# A nanobody against a Nudix hydrolase from Ammoniphilus

The target, a Nudix hydrolase domain-containing protein from Ammoniphilus: MAEKIVQENPDQHIYLTFSPDLFSERPDHVLVIPIYEGKLLFTCHSERGWELPGGKIEPGETASQATIRETWEETGATILAPKQIGEYRVESNEQVGFIKAIYLAKVVSIGPRPKGFETDDAALFGLDINTNQPQFSPYMKDIVFASIQKKLGTEIQLPT

The starting nanobody: QVQLVESGGGLVQPRGSLRLSCAASGFISEIILMSWYRQAPGKEREMVSTIGIASGRTNYSDSVKGRFTISRDNAKNTVYLHMNSLKPEDTAVYYCNALLVGANPWGQGTQVTVSS

Predicted complex (target, then binder):
Amino acid sequence: MAEKIVQENPDQHIYLTFSPDLFSERPDHVLVIPIYEGKLLFTCHSERGWELPGGKIEPGETASQATIRETWEETGATILAPKQIGEYRVESNEQVGFIKAIYLAKVVSIGPRPKGFETDDAALFGLDINTNQPQFSPYMKDIVFASIQKKLGTEIQLPT
Amino acid sequence: QVQLVESGGGLVQPRGSLRLSCAASGFISEIILMSWYRQAPGKEREMVSTIGIASGRTNYSDSVKGRFTISRDNAKNTVYLHMNSLKPEDTAVYYCNALLVGANPWGQGTQVTVSS
Repeated sequence: MAEKIVQENPDQHIYLTFSPDLFSERPDHVLVIPIYEGKLLFTCHSERGWELPGGKIEPGETASQATIRETWEETGATILAPKQIGEYRVESNEQVGFIKAIYLAKVVSIGPRPKGFETDDAALFGLDINTNQPQFSPYMKDIVFASIQKKLGTEIQLPT
Repeated sequence: QVQLVESGGGLVQPRGSLRLSCAASGFISEIILMSWYRQAPGKEREMVSTIGIASGRTNYSDSVKGRFTISRDNAKNTVYLHMNSLKPEDTAVYYCNALLVGANPWGQGTQVTVSS
């Protein structure tokens, strides 16, 4: 099912798809949906607040490898079976946006979070968490996260 | 299964140097990142340095920046920790750690002692 979702905003445009046919071959970043016992694993960014793990794919690294690395760096969790389920891009009027691949993954264990990275904490939240609260990152308050929540609730088999 | 074997620990004088090695064996193609940690008596285990296997990107704790260097030899599946300007505070058991798909194994550790 090929869908392109655009959120109108004076400063930003969001292009989102959950259709594999539309996925880019060379995404720039990953956004990770780590599932542990039916819950979402979030990280607490020091400046932005609670959000899903993610970050830049480094030179020589695949998107799957970046997914595993970013999740561990930001939460201490070890994951299995990362699978791309979506992709999005956020563009401003003057900037071409980075392509962000959305990965679903099973958390197999949560160890101590490594210190020295940009996040302060990690925690589990229900799949239906209301992220419109002040402690949540702005990135969890746009159509991308809302669309992810809808997909997880209805169309995507969660890893057990 | 990945096994990690540390070596190179020992007794060293202050301001001296030492090189630790961590040799990885087994299903090593799945290793994403390798790290050095250390644990001093009575303290929690702390991260010292990391290296991304594909990217080569390194990170260091503030306590070792400028003195320690992590490096890798891909042909030998080994990472090194080059420790310079050693201080008594660096005395600890040093552990190697690897991040894989679905696993995060530790080595057995190697003792580093900086005499006073």

The site centred on a helical face of the target bearing Q65, I68, R69, W72 and E73. Beside it lay a strand containing T78, I79 and L80, and loops carrying E58 and F117. The nanobody's CDR1 rested on the helix, CDR2 reached the loops, and CDR3 spanned helix and strand. Numbering is sequential along each chain, without an antibody scheme.

All structures and binding effects described here were computed, not measured. Each mutant was made from the current lead, initially the starting nanobody, and compared with it.

## The helical face and the E58 loop

The first mutant combined L33F in CDR1 with R57I in CDR2. L33 had packed on the target's R69 and W72, while R57 lay against E58 and formed a salt bridge with it. The calculation strongly disfavored the pair, and no reliable binding pose emerged. The ring may have crowded the helix, and isoleucine could not form the salt bridge, but the two effects could not be separated.

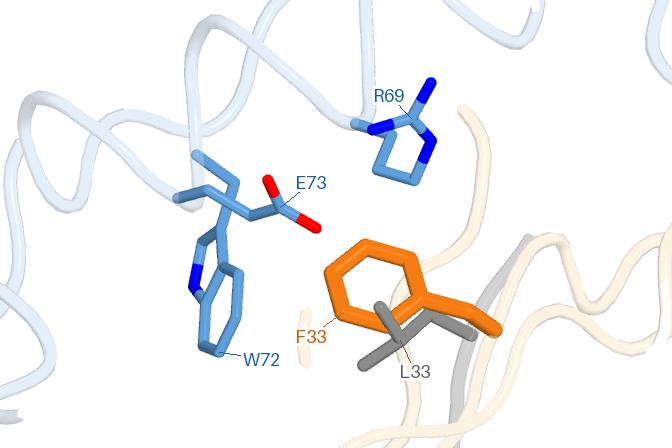
L33F beside R69, W72 and E73, with the old side chain gray, the new one orange and target residues blue. Each close-up shows one of several predicted models, with close polar atoms joined by dashes; the text counts only contacts that most of the models share.

L33R alone put a long, positive side chain in place of the leucine on R69 and W72. It came out behind in the prediction. The arginine kept that packing and made a salt bridge to E73, but its charge sat close to the target's R69. Elsewhere, the binder's Y37 and M47 gained contacts, while N104 lost its hydrogen bond to W72. Repulsion from R69 may have helped outweigh the new ion pair.

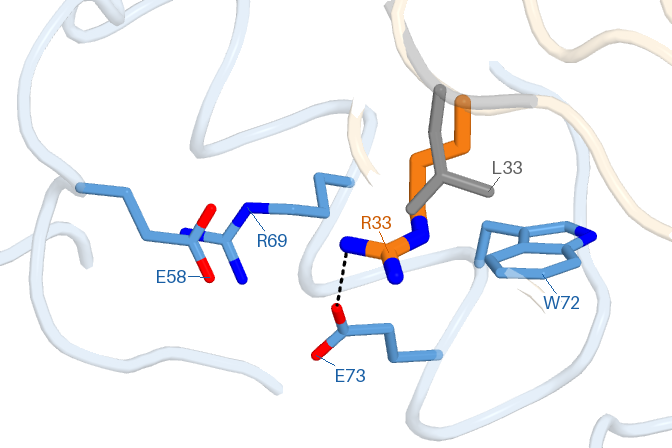
L33R with target residues E58, R69, W72 and E73.

S55F in CDR2 was paired with L99M in CDR3. The serine had touched the target's E58, and the leucine had lain on I68 and W72. Together they were predicted to be highly damaging, leaving the nanobody without a dependable placement. A large ring beside an acidic loop could have been responsible, as could the loss of leucine's branched shape.

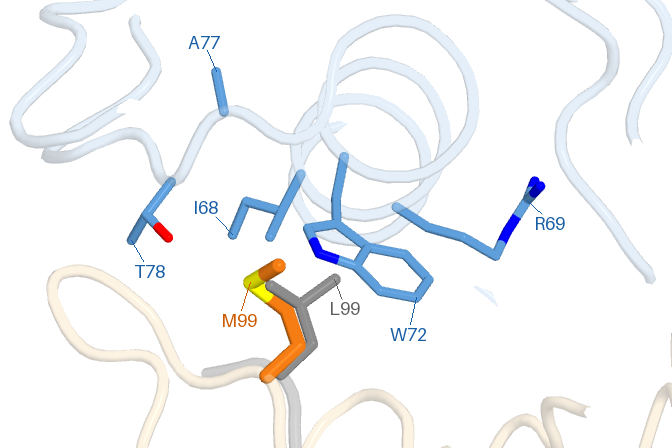
L99M with target residues I68, R69, W72, A77 and T78.

Next came L33Y, at the contact with R69 and W72, together with G102A in CDR3. The backbone of G102 had hydrogen-bonded to that of the target's I79. This mutant fell far behind in the prediction, and its pose was uncertain. Both substitutions added bulk where the chains met, so either might have prevented a close approach.

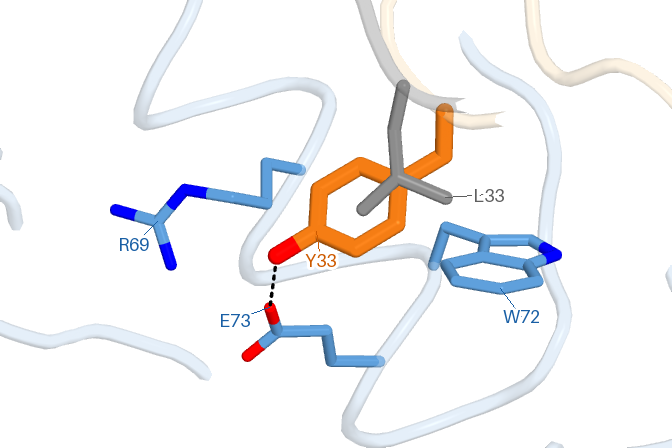
L33Y with target residues R69, W72 and E73.

R57K exchanged the arginine bridging to the target's E58 for the other long, basic residue. It was predicted to be tolerated, with no clear change, and the starting nanobody remained the current lead. Lysine preserved both the packing and the salt bridge, suggesting that this contact did not depend on arginine's guanidinium group.

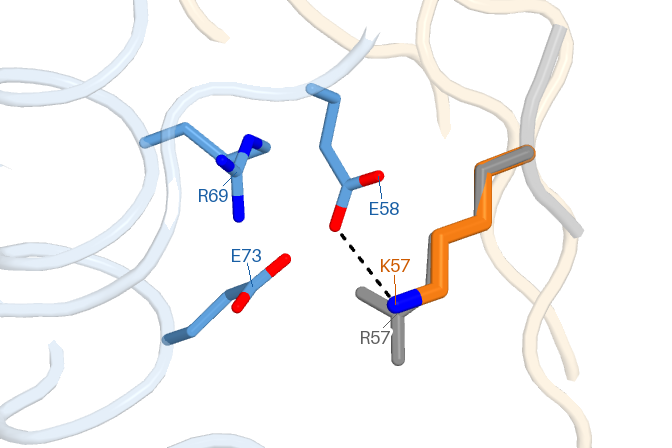
R57K with target residues E58, R69 and E73.

## CDR3 along the strand

N97M and G102D were introduced together in CDR3, where N97 had only grazed the target's W72 and G102 had paired with the I79 backbone. The calculation heavily disfavored this mutant and found no convincing complex. Aspartate may have pushed a charged group against the strand, although the methionine could also have contributed.

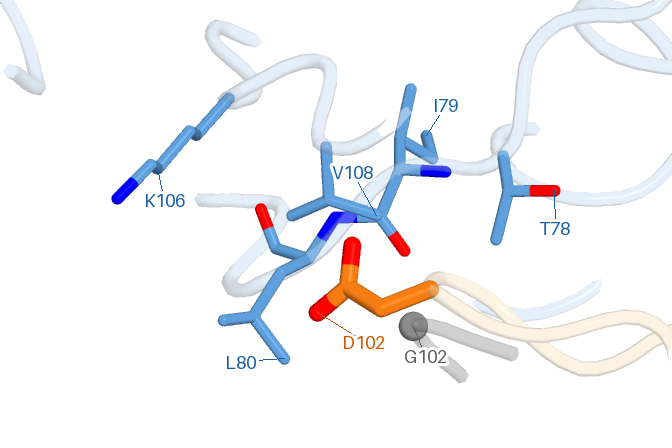
G102D, laid onto the earlier design's pose, with target residues T78, I79, L80, K106 and V108.

V101T and G102Y altered neighbouring residues, the valine that packed on the target's I68 and L80 and the glycine bonded to I79. They were predicted to destabilize the complex greatly, and no pose could be trusted. Threonine is close to valine in size, which made the tyrosine ring the likelier obstacle, though this pair could not establish that.

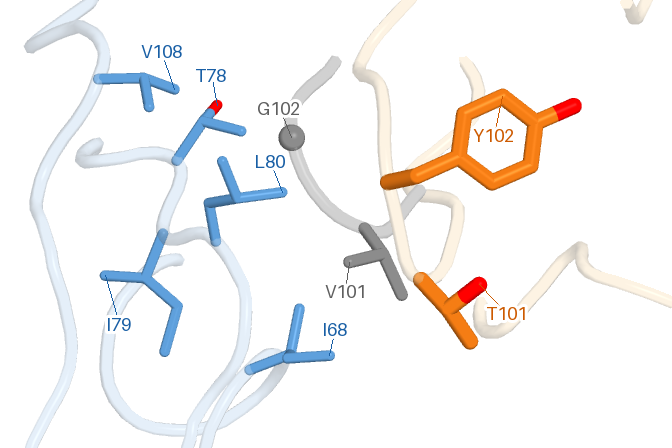
V101T and G102Y with target residues I68, T78, I79, L80 and V108.

G102L changed only the glycine that paired with the target's I79. It came out far behind in the prediction, again without a settled binding mode. Here the loss belonged to position 102 alone. Glycine lets a backbone approach closely and adopt angles that other residues resist, and a need for either property would also fit the alanine, aspartate and tyrosine mutants.

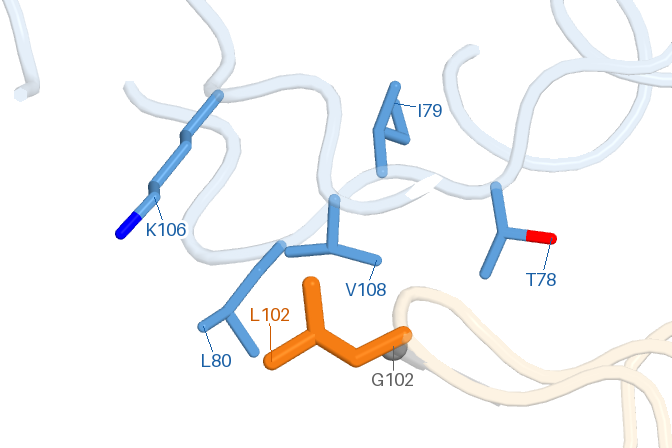
G102L, laid onto the earlier design's pose, with target residues T78, I79, L80, K106 and V108.

## The helix and its flanking contacts

I32F and L33F placed adjacent rings in CDR1, where I32 had packed on the target's Q65 and I68, and L33 on R69 and W72. The combination was predicted to be severely damaging and yielded no credible pose. The helical face may have lacked room for them. Every mutant with a ring at position 33 had fared this way, but each carried a second substitution.

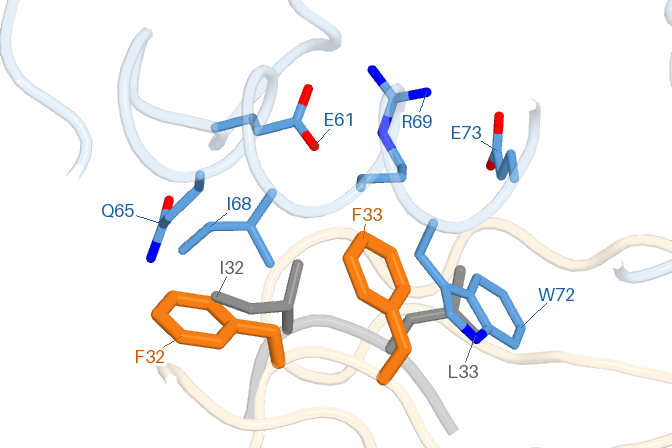
I32F and L33F with target residues E61, Q65, I68, R69, W72 and E73.

S55A was combined with V101D, replacing the serine against the target's E58 and the valine on I68 and L80. The calculation favored this mutant, and it became the current lead. A55 stayed near E58. D101 still packed on I68 and gave up L80 for a hydrogen bond to the backbone of A81. The binder's Y37 also gained contact with W72, and M47 with P114 and F117, while N104 lost its bond to W72.

A backbone NH is a good partner for a carboxylate, so D101 may have anchored CDR3 more precisely than valine had. Neither substitution was tested alone, however.

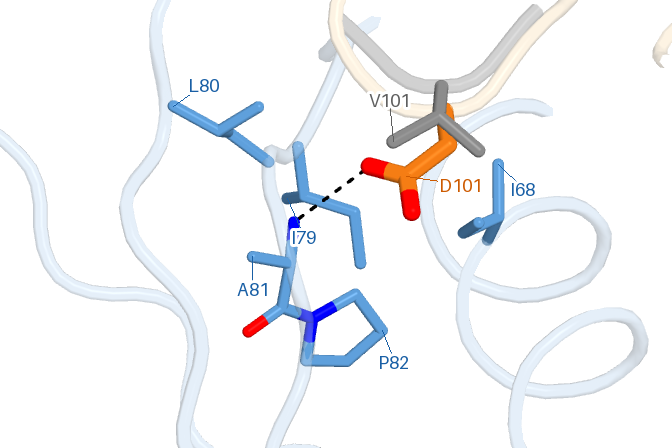
V101D with target residues I68, I79, L80, A81 and P82.

G52V added a side chain at a CDR2 position that had made no consistent contact with the target. It was predicted to stabilize the complex and joined S55A and V101D in the current lead. The valine packed on the target's R69, although the binder's M47 lost touch with F117. Arginine has a nonpolar stem, and valine probably filled spare space against it without adding a competing charge.

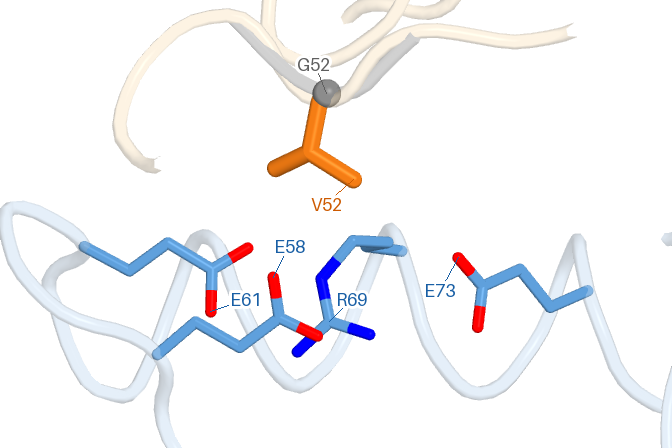
G52V with target residues E58, E61, R69 and E73.

L99Q put a polar amide in place of the CDR3 leucine lying on the target's I68 and W72. The calculation strongly disfavored it. Glutamine kept both contacts and even added a hydrogen bond to T78, so the contacts alone did not explain the loss. Burying an amide against that hydrophobic patch may have cost more than the bond repaid, or leucine's shape may simply have fitted better.

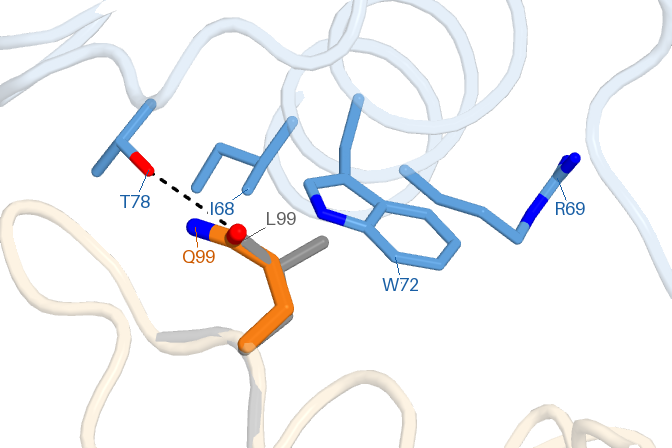
L99Q with target residues I68, R69, W72 and T78.

I32V shortened the CDR1 side chain on the target's Q65 and I68 by a methyl group. The prediction was essentially unchanged, and the current lead kept isoleucine. Valine retained both contacts and also touched R69, so either branched residue seemed able to cover this part of the helix.

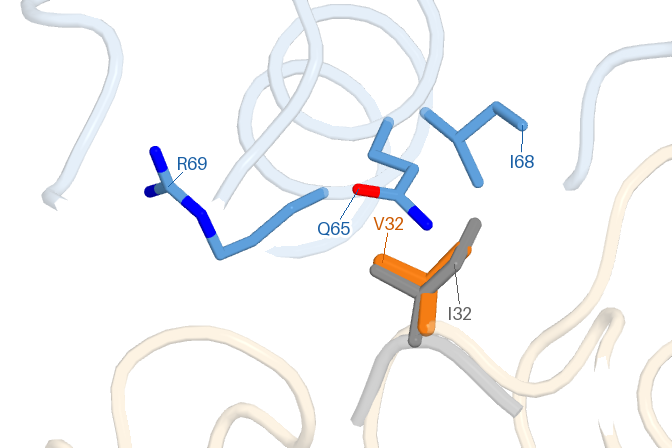
I32V with target residues Q65, I68 and R69.

## The edges of CDR2 and CDR3

A54S was paired with L99I. In CDR2, A54 had packed on the target's G60 and E61, while L99 lay on I68 and W72. The mutant came out far behind in the prediction. S54 traded its packing for a hydrogen bond to the G60 backbone, and I99 kept W72 but lost I68. Isoleucine branches nearer the backbone than leucine and may have been unable to span the patch, though the serine could have shared the blame.

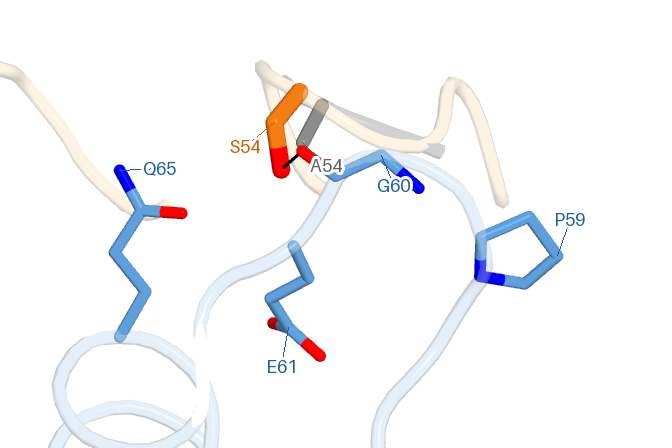
A54S with target residues P59, G60, E61 and Q65.

R57Y was combined with D101V, a return to the starting residue. In the current lead, R57 formed salt bridges with the target's E58 and E73, despite lying near R69, and D101 touched I68 and bonded to the A81 backbone. The pair was predicted to destabilize the complex substantially. Y57 merely packed on E58, and V101 on I68, L80 and A81. The binder's I32 also lost Q65, and A54 lost G60 and E61. Removing polar anchors from both sides of the site probably loosened the fit, but their separate shares remained unknown.

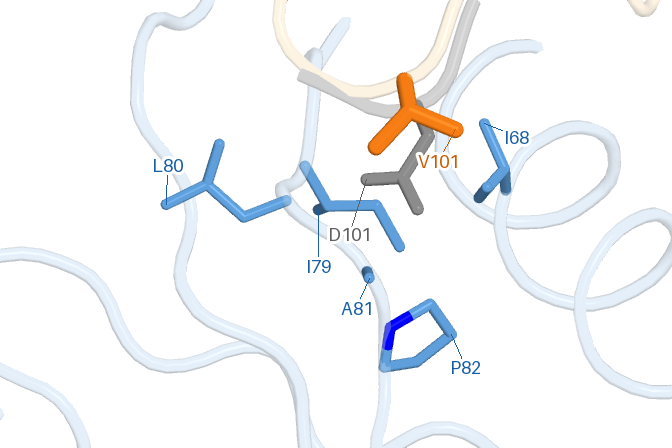
D101V with target residues I68, I79, L80, A81 and P82.

A55S restored the CDR2 serine, alongside N104R in CDR3. A55 had been only brushing the target's E58 and P59, and N104 rested on T78. This mutant was predicted to be advantageous and became the current lead. S55 packed on E58 and hydrogen-bonded to it, R104 covered both W72 and T78, and the binder's N59 gained a hydrogen bond to the G116 backbone. A hydroxyl suits a carboxylate, and arginine can lie along an indole ring, so either substitution or both could have helped.

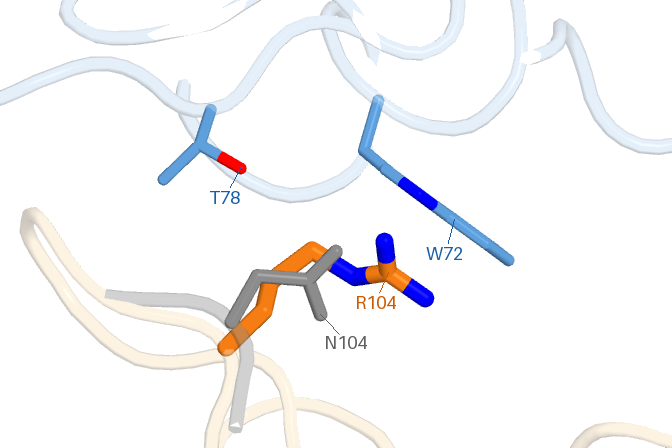
N104R with target residues W72 and T78.

A103G removed the methyl group from a CDR3 residue that scarcely reached the target's T78. It was predicted to be tolerated, without appreciable gain or loss, and was not carried forward. Glycine made similarly faint contact, suggesting that the methyl contributed little.

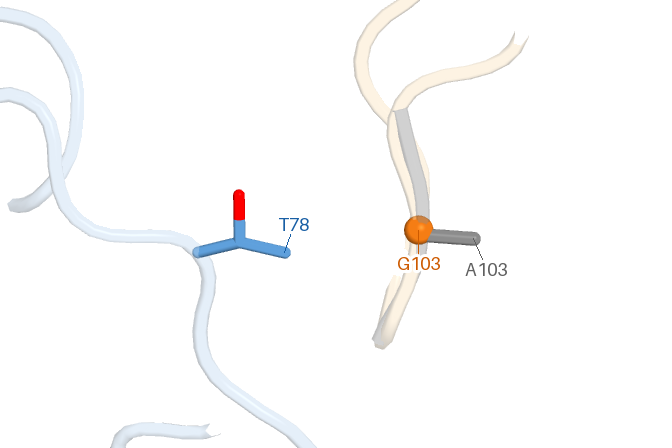
A103G beside the target's T78.

## The resulting interface

The best design was the lead produced by A55S and N104R. With position 55 back to serine, it differed from the start by G52V, V101D and N104R. It came out far ahead of the starting nanobody in the prediction, with a confidently modelled interface.

Its sequence: QVQLVESGGGLVQPRGSLRLSCAASGFISEIILMSWYRQAPGKEREMVSTIVIASGRTNYSDSVKGRFTISRDNAKNTVYLHMNSLKPEDTAVYYCNALLDGARPWGQGTQVTVSS

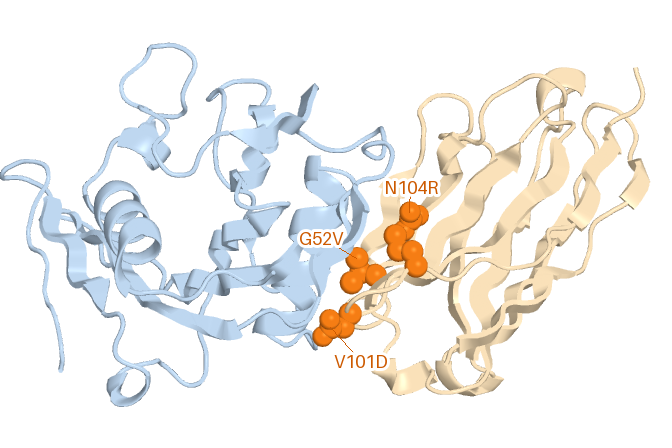
The whole final complex, with the target pale blue, the binder pale orange and side chains that differ from the start shown as orange spheres.

The predictions favored compact aliphatic side chains over the target's helix: isoleucine or valine at binder position 32, leucine at 33, valine at 52 against R69, and leucine at 99 across I68 and W72. They also favored glycine at 102, where the backbone paired with I79.

Around that core, the favored designs had a basic residue at 57 for E58, with lysine matching arginine in the starting design. The best also had S55 bonded to E58, D101 to the A81 backbone and N59 to the G116 backbone, with R104 on W72 and T78, although their individual contributions were not isolated.

The calculations argued against a side chain at 102, an amide at 99 and a positive charge at 33, and less directly against rings in CDR1. A new hydrogen bond or salt bridge was not enough by itself: the favored designs added polar contacts at the rim while keeping both central leucines in place.